User: The target is glycine cleavage system H protein: MSYVPDNLKYTESHEWIEILDNGNIRVGITEHAQSALGDIVFVELPEEESYAAGDDCGVVESVKTASDIYAPISGTIVAVNDALEDSPELINESPYDDGWIFEMEIEDEDDLEDLLSSDEYKNSIEEDQDEDEDE

The starting antibody Fv, with its heavy chain (HC) and light chain (LC) each numbered sequentially, is: VH: EVQLVQSGAEVKKPGSSVKVSCKASGGNFSKYAISWVRQAPGQGLEWMGGIFIKYDLTNYAQKFQGRVTITADESTSTAYMELSSLRSEDTAVYYCARSKHLLVGHFDSWGQGTLVTVSS VL: NFMLTQPHSVSESPGKTVTISCTRSSGENIGSRVYWYQQRPGSAPTTVIYRGNKRPSGVPDRFSGSIDSSSNSASLTISGLKTEDEADYYCQSVDFSQKVIVFGGGTKLTVL

The predicted pose of the binder on its target:
Amino acid sequence: MSYVPDNLKYTESHEWIEILDNGNIRVGITEHAQSALGDIVFVELPEEESYAAGDDCGVVESVKTASDIYAPISGTIVAVNDALEDSPELINESPYDDGWIFEMEIEDEDDLEDLLSSDEYKNSIEEDQDEDEDE
Amino acid sequence: EVQLVQSGAEVKKPGSSVKVSCKASGGNFSKYAISWVRQAPGQGLEWMGGIFIKYDLTNYAQKFQGRVTITADESTSTAYMELSSLRSEDTAVYYCARSKHLLVGHFDSWGQGTLVTVSS
Amino acid sequence: NFMLTQPHSVSESPGKTVTISCTRSSGENIGSRVYWYQQRPGSAPTTVIYRGNKRPSGVPDRFSGSIDSSSNSASLTISGLKTEDEADYYCQSVDFSQKVIVFGGGTKLTVL
């Protein structure tokens, strides 16, 4: 069972969201997502501009595959984790801490209510794992 | 800012091999990918494959799998493409092109092209 | 692999606007990862649009790109056409599942 912190919000596309003290959000991908991807070799960091919820804004690429990173809610990306340019493996090693990908100013705080709780996300990935493992 | 300089034109016989070089100047060579794209006379661009240098990861287009080998030498900042079992339809200009990664980013720099002519 | 289909050629007069389409053949969404290259005769290609609608530094703002998810296509639009815009134009995308780069067949733009 993948580690899913209780203090974060989540998306069905495996982004985690931390609500920061200044009202901005910090975003990365979950332990489940990095494990499924395998060794991360490249991150295309988002450009610092405005996005609508569900827009692809970046890419994580592993030795096995690549996956888009999606803006979890509408807002403006105001910071990116430049360390990932030289050290993309931080996403594998520390997905919820040093492996953060971007920070965003959000348009509407009510949109945070659309995000998944840790329990809802756990249920989502347990259902996916059951389908994959039934082979 | 970054320049890609390729080896000179070659004339080859069918059945032989060709190895084209692509030397990068400027920038951090190992941080990037080098792709090889060819263009037959009067035809469009055709991606052959590429290498992400830092991790020595290669991907090849299905059409060239088994005939193409792409390598890089970090000490000389040079990528190589070797195409074997040459046929007349392999006559083309061969470009190297740089990107941030094999599957991500645009080709932000191109070599001048290397004409390879395959004839009896 | 999927294919990217472009019109074989387009033509338009100086000062006018032309749009070049790029349609993905598979049912999967084309997404935002479409790149456009200009190639003048005898020269290597250069990028004019990346990630669907973004311009590299030095590319005039009369070049623009767009994505239409409903038709699974991308478009390159060139306004205020100049004779120097006469070139071949290629779209390019990526197949993540097969880990390959895919080019469109190319469009010859004639400025009359």
């Amino acid at each position: 069972m993948s580690y899913v912190p209780d203090n974060l919000k989540y998306t069905e596309s495996h982004e985690w969201i931390e609500i920061l003290d200044n009202g901005n959000i910090r975003v990365g991908i979950t332990e489940h997502a990095q494990s499924a991807l395998g060794d991360i070799v490249f991150v295309e960091l988002p450009e610092e501009e405005s996005y609508a919820a569900g827009d692809d804004c970046g890419v994580v690429e592993s030795v096995k595959t690549a996956s888009d990173i999606y803006a979890p809610i509408s807002g403006t990306i105001v910071a990116v984790n430049d360390a990932l340019e030289d050290s993309p493996e931080l996403i594998n090693e520390s997905p919820y801490d040093d492996g953060w990908i971007f920070e965003m100013e959000i348009e509407d705080e009510d949109d945070l209510e659309d995000l998944l709780s840790s329990d809802e996300y756990k249920n989502s990935i347990e259902e996916d794992q059951d389908e994959d493992e039934d082979e | 800012e970054v320049q890609l300089v390729q080896s000179g034109a070659e004339v080859k016989k069918p059945g032989s091999s060709v190895k084209v070089s692509c030397k990068a100047s400027g920038g951090n060579f190992s941080k990037y990918a080098i792709s090889w794209v060819r263009q037959a006379p009067g035809q469009g661009l055709e991606w052959m494959g590429g290498i992400f240098i830092k991790y020595d990861l290669t991907n090849y287009a299905q059409k060239f799998q088994g005939r193409v080998t792409i390598t890089a030498d970090e000490s000389t900042s040079t990528a190589y493409m070797e195409l074997s079992s040459l046929r007349s339809e392999d006559t083309a200009v061969y470009y190297c092109a740089r990107s941030k990664h094999l599957l991500v980013g645009h080709f932000d720099s191109w070599g001048q092209g290397t004409l390879v002519t395959v004839s009896s | 692999n999927f294919m990217l289909t472009q019109p074989h050629s387009v033509s338009e007069s100086p000062g006018k606007t032309v749009t070049i389409s790029c349609t993905r053949s598979s049912g999967e969404n084309i997404g935002s990862r479409v790149y456009w290259y200009q190639q003048r005769p005898g020269s290597a290609p250069t990028t004019v649009i990346y990630r669907g609608n973004k311009r590299p530094s030095g590319v005039p703002d009369r070049f623009s790109g767009s994505i239409d998810s409903s038709s699974n296509s991308a478009s390159l639009t060139i306004s205020g056409l100049k004779t120097e815009d006469e070139a071949d134009y290629y779209c390019q995308s990526v197949d993540f599942s097969q880990k390959v780069i895919v080019f469109g067949g190319g469009t010859k733009l004639t400025v009359l």

Model: All structures and binding effects discussed here come from computed models of the complex, not from measurements.

User: What does glutamine in place of HC Tyr55 do?

Model: It is predicted to be very harmful. The CDR-H2 tyrosine rests against target Val41, and with glutamine the antibody cannot be placed reliably. That hydrophobic contact may need more than a flexible polar side chain offers. The parent sequence stands.

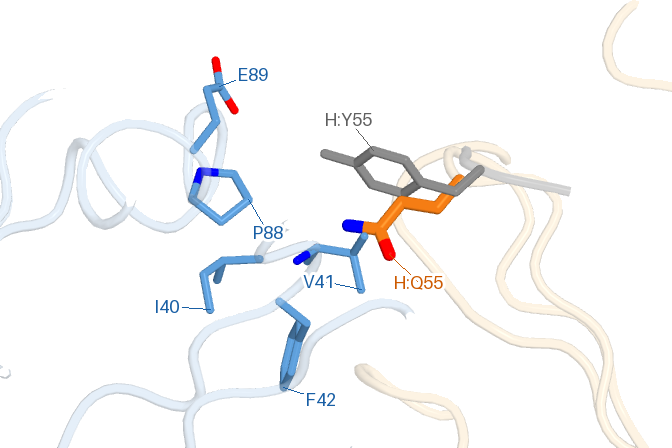
Glutamine (orange) in place of HC Tyr55 (gray), overlaid on the earlier pose, with target Val41, Phe42 and Pro88 (blue). Each close-up shows one of several predicted models, with close polar atoms joined by dashes; a bond that most other predictions lack is treated as absent in the text.

User: How about glutamate in place of HC Gly105, with serine in place of LC Arg33?

Model: This candidate is also predicted to be very harmful, and is dropped. LC Arg33 forms salt bridges with target Glu44 and Asp68 and contacts Gly58 and Val59, while HC Gly105 grazes Glu44. The edited complex has no dependable model. Removing a positive charge and adding a negative one beside acidic residues plausibly hurts, but neither edit can be blamed alone.

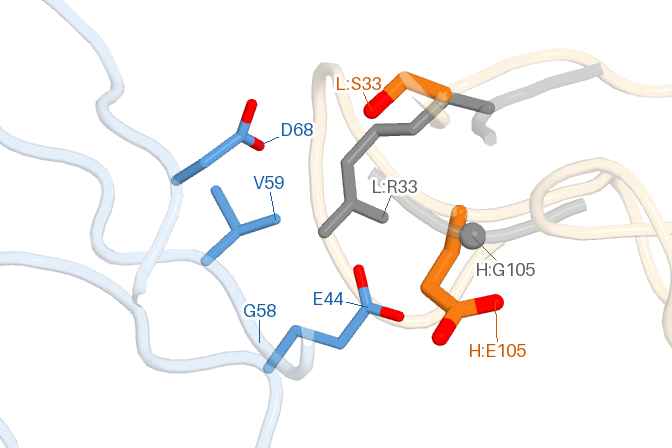
Glutamate in place of HC Gly105 and serine in place of LC Arg33, with target Glu44 and Asp68.

User: And glycine in place of HC His101?

Model: That is predicted to be very helpful, and joins the parent sequence. Histidine lies against target Phe42 and hydrogen-bonds to Glu61, whereas glycine hardly reaches either. Instead, the backbones of HC Leu102 and Leu103 bond to target Glu61, and HC Lys31 pairs with target Asp86, although LC Arg33 loses its links to target Glu44 and Gly58. Glycine's small size or flexibility probably lets CDR-H3 settle better.

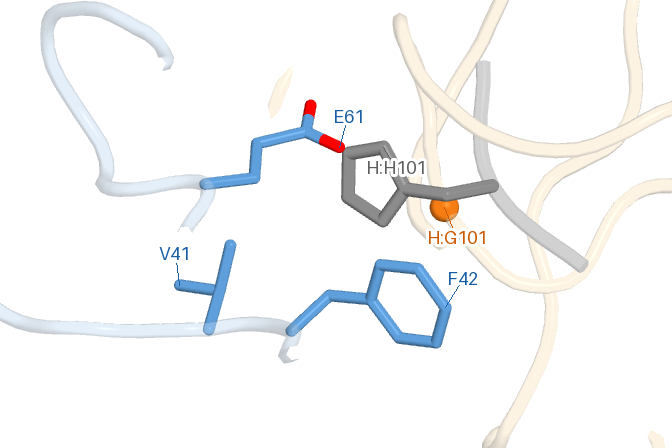
Glycine in place of HC His101, with target Val41, Phe42 and Glu61.

User: What about tyrosine in place of LC Phe96?

Model: It is predicted to be harmless but no better, so phenylalanine stays. The ring keeps its contact with target Ala66 and loses Val59, while the HC Val104 backbone gains a hydrogen bond to target Glu61. The added hydroxyl finds no evident partner.

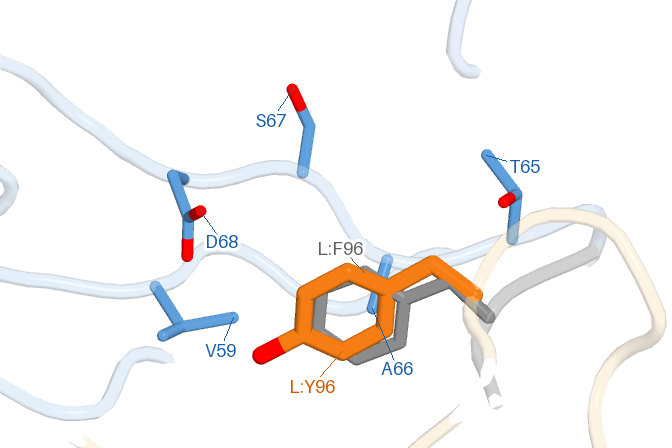
Tyrosine in place of LC Phe96, with target Val59 and Ala66.

User: How does glutamine in place of HC Leu57 fare?

Model: A harmful effect is predicted, and leucine remains. Both side chains touch target Val63. HC Phe52 loses target Phe42, while HC Tyr55 and Val104 gain contacts with target Val63 and Glu61, respectively. These mixed changes explain little, though a polar amide may suit the nonpolar valine poorly.

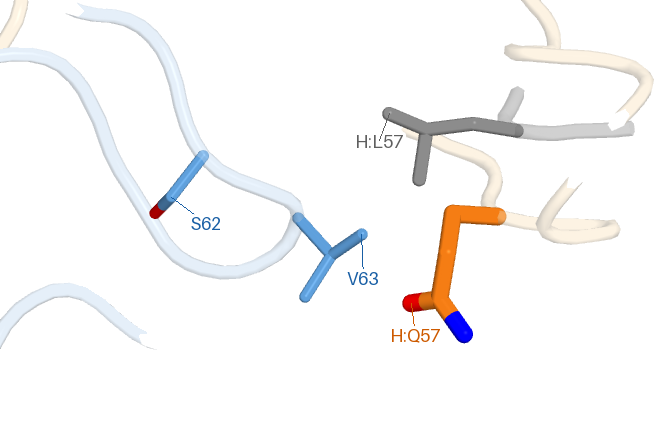
Glutamine in place of HC Leu57, with target Ser62 and Val63.

User: Suppose a candidate has asparagine in place of HC Lys31 and valine in place of HC Gly101?

Model: The pair is predicted to be very harmful and is not kept. Asparagine forfeits the salt bridge to target Asp86, and valine presses on target Phe42 and Glu61. Despite some LC gains, HC Phe52 loses target Phe42 and HC Val104 loses target Glu44. The missing charge, renewed bulk in CDR-H3, or both could be responsible.

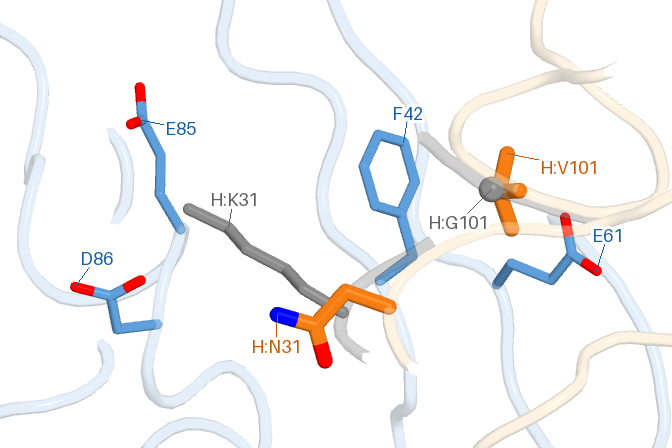
Asparagine in place of HC Lys31 and valine in place of HC Gly101, with target Phe42, Glu61 and Asp86.

User: What happens with tryptophan in place of LC Arg33?

Model: It is predicted to be very harmful, so arginine stays. Tryptophan still touches target Val59 and adds Ala66 and Ser67, but gives up the Asp68 salt bridge. HC Phe52 and Val104 also lose packing. The bulky neutral ring seems both to leave an acid unpaired and to disturb the wider fit.

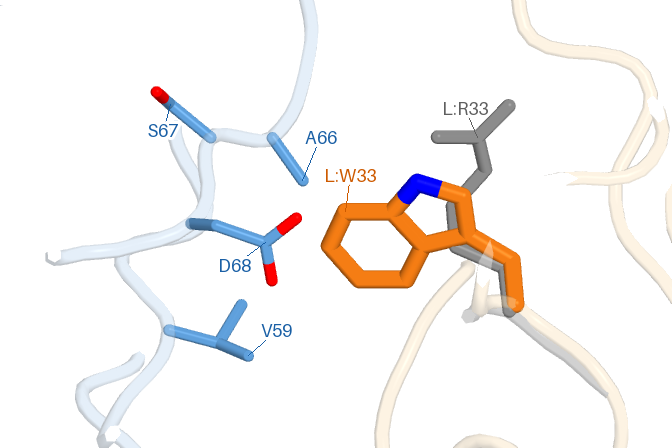
Tryptophan in place of LC Arg33, the earlier binder overlaid on the new pose, with target Val59, Ala66 and Asp68.

User: And tryptophan in place of HC Phe52?

Model: This too is predicted to be very harmful, and is discarded. Either ring sits against target Val41 and Phe42, and HC Tyr55 and LC Arg51 even gain hydrogen bonds to the target backbone. The contacts do not account for the result.

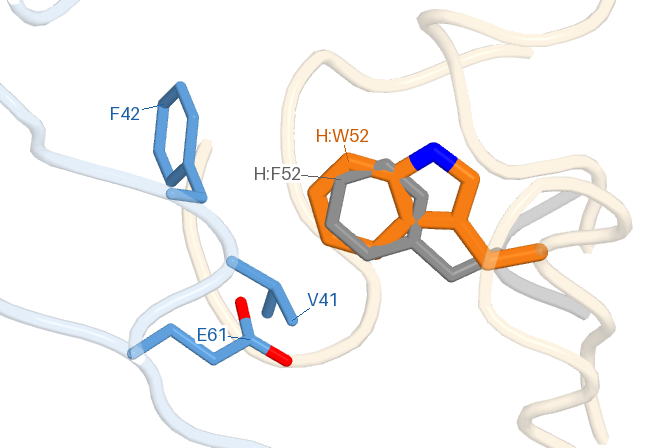
Tryptophan in place of HC Phe52, with target Val41, Phe42 and Glu61.

User: What of serine in place of HC Val104, plus arginine in place of LC Ser32?

Model: Together they are predicted to be helpful, and both enter the parent sequence. HC Ser104 retains valine's contacts with target Phe42 and Val59, drops Glu44, and hydrogen-bonds to Glu61 through backbone and side chain. Where LC Ser32 only bonds to target Asp56, arginine keeps hold of that residue, leans on Tyr51 and forms salt bridges with Glu49 and Asp55. Both edits seem suited to an acidic surface, but their contributions cannot be separated.

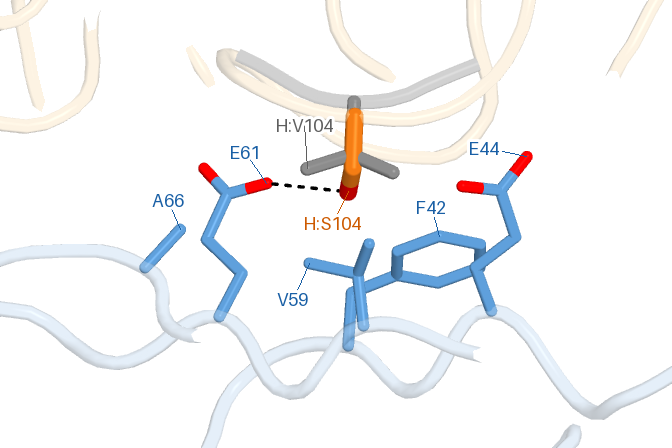
Serine in place of HC Val104, with target Phe42, Val59 and Glu61.

User: How about tryptophan in place of HC Leu103 and alanine in place of HC Ser104?

Model: The combination is predicted to be harmless, leaving the parent sequence unchanged. Tryptophan trades target Ala66 for Thr65, and alanine lacks serine's hydroxyl bond to target Glu61. Both positions keep their backbone bonds to Glu61, which may explain the tolerance.

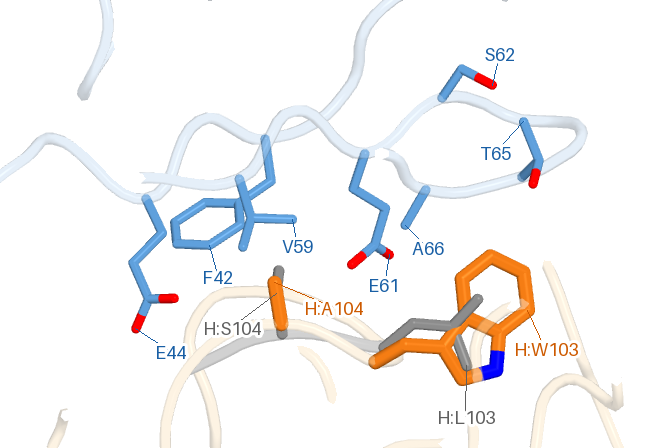
Tryptophan in place of HC Leu103 and alanine in place of HC Ser104, with target Glu61, Thr65 and Ala66.

User: What does asparagine in place of LC Arg51 do?

Model: Its predicted effect is neutral, and it is not adopted. Arginine makes salt bridges with target Glu44 and Asp56 and bonds to the Cys57 backbone, while asparagine merely brushes Glu44 and Glu47. HC Ser104 also loses its bonds to target Glu61. Why these losses cost so little is unclear.

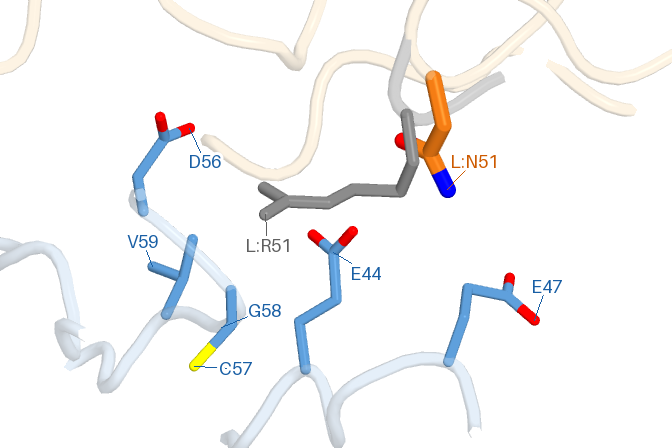
Asparagine in place of LC Arg51, with target Glu44, Glu47 and Asp56.

User: And asparagine in place of LC Gly31?

Model: That edit is predicted to be harmless, with no gain, so glycine stays. Asparagine firms up a faint contact with target Asp56 and hydrogen-bonds to Asp68. LC Arg51 loses its packing against target Glu44, possibly offsetting this.

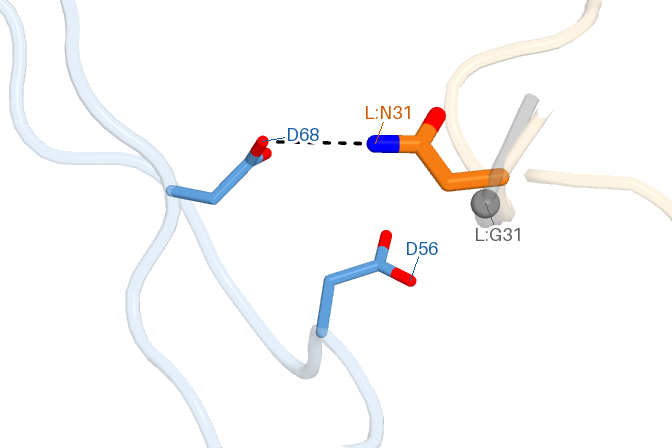
Asparagine in place of LC Gly31, with target Asp56 and Asp68.

User: What about asparagine in place of LC Lys54?

Model: It is predicted to be helpful and is carried forward. Contact with target Glu47 persists, and the Glu49 salt bridge becomes a hydrogen bond. The backbones of HC Gly105 and LC Arg33 gain bonds to target Glu44 and Asp56, respectively, and LC Tyr50 settles against target Glu47, though Arg33 loses packing against target Asp68. The shorter side chain may allow a closer fit that outweighs the lost charge.

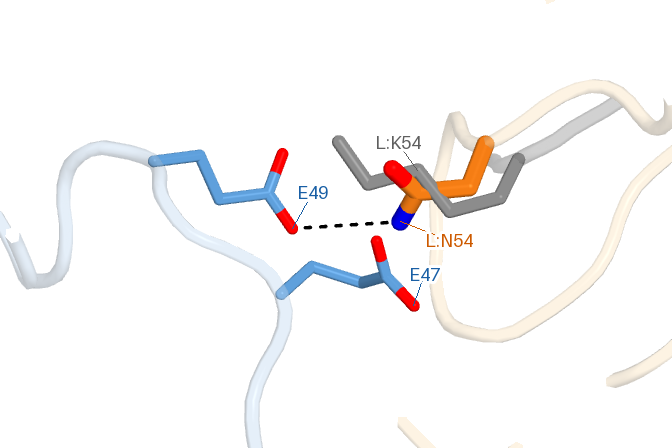
Asparagine in place of LC Lys54, with target Glu47 and Glu49.

User: How does isoleucine in place of HC Leu103 fare?

Model: The swap is predicted to be harmless, and the parent sequence stands. Both isomers touch target Glu61 and Ala66 and make the same backbone bond to Glu61, so branching appears to matter little here.

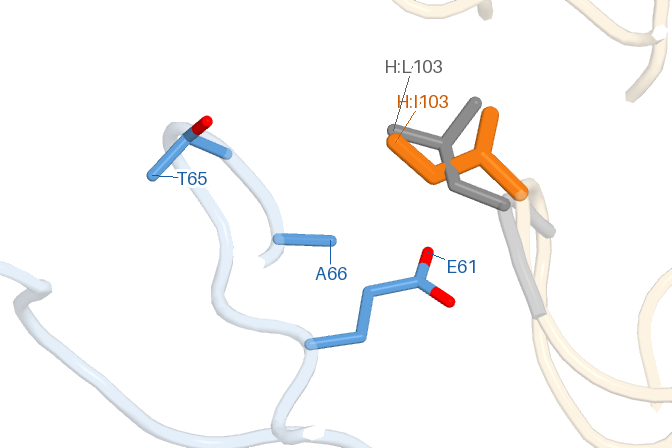
Isoleucine in place of HC Leu103, with target Glu61, Thr65 and Ala66.

User: And isoleucine in place of HC Leu57?

Model: No real change is predicted, so leucine is retained. Each rests against target Val63. Given the glutamine result, this position seems to favor a hydrophobic side chain.

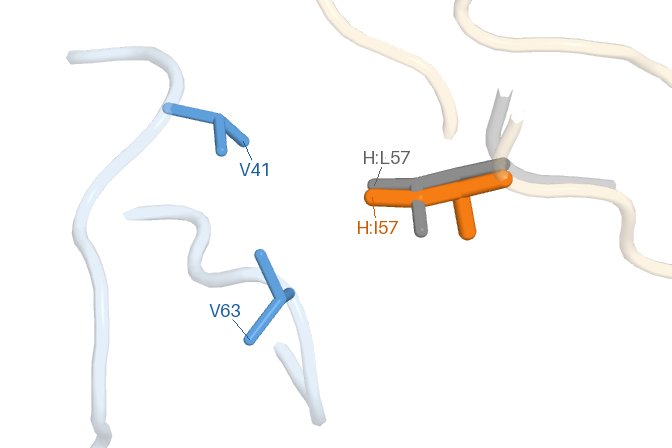
Isoleucine in place of HC Leu57, with target Val41 and Val63.

User: Which candidate is best overall?

Model: The one with glycine in place of HC His101, serine in place of HC Val104, arginine in place of LC Ser32 and asparagine in place of LC Lys54. Its interface is modelled with confidence, and its predicted binding is far better than the start's.

Its sequence is: VH: EVQLVQSGAEVKKPGSSVKVSCKASGGNFSKYAISWVRQAPGQGLEWMGGIFIKYDLTNYAQKFQGRVTITADESTSTAYMELSSLRSEDTAVYYCARSKGLLSGHFDSWGQGTLVTVSS VL: NFMLTQPHSVSESPGKTVTISCTRSSGENIGRRVYWYQQRPGSAPTTVIYRGNNRPSGVPDRFSGSIDSSSNSASLTISGLKTEDEADYYCQSVDFSQKVIVFGGGTKLTVL

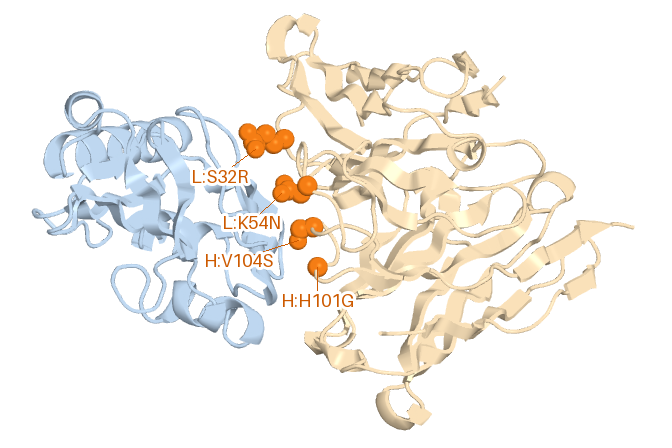
The whole final complex, with the target pale blue, the binder pale orange and the edited side chains as orange spheres.

User: What does this target want from a binder?

Model: The predictions favor hydrophobic CDR-H2 side chains over target Val41, Phe42 and Val63: HC Phe52, HC Tyr55, and leucine or isoleucine at HC 57. In CDR-H3 they favor glycine at HC 101, with the following backbone bonding to target Glu61, while HC 103 and 104 tolerate some variety.

Against the acidic surface they favor LC Arg33 at target Asp68 and, as a pair with HC Ser104, LC Arg32 at target Glu49 and Asp55. HC Lys31 at target Asp86 may also contribute. Positive charge is not needed everywhere, since asparagine is preferred at LC 54 and tolerated at LC 51.

They disfavor glutamine at HC 55 or 57 and tryptophan at HC 52 or LC 33. Glutamate at HC 105 and valine at HC 101 are suspect too, though each appears only alongside another edit.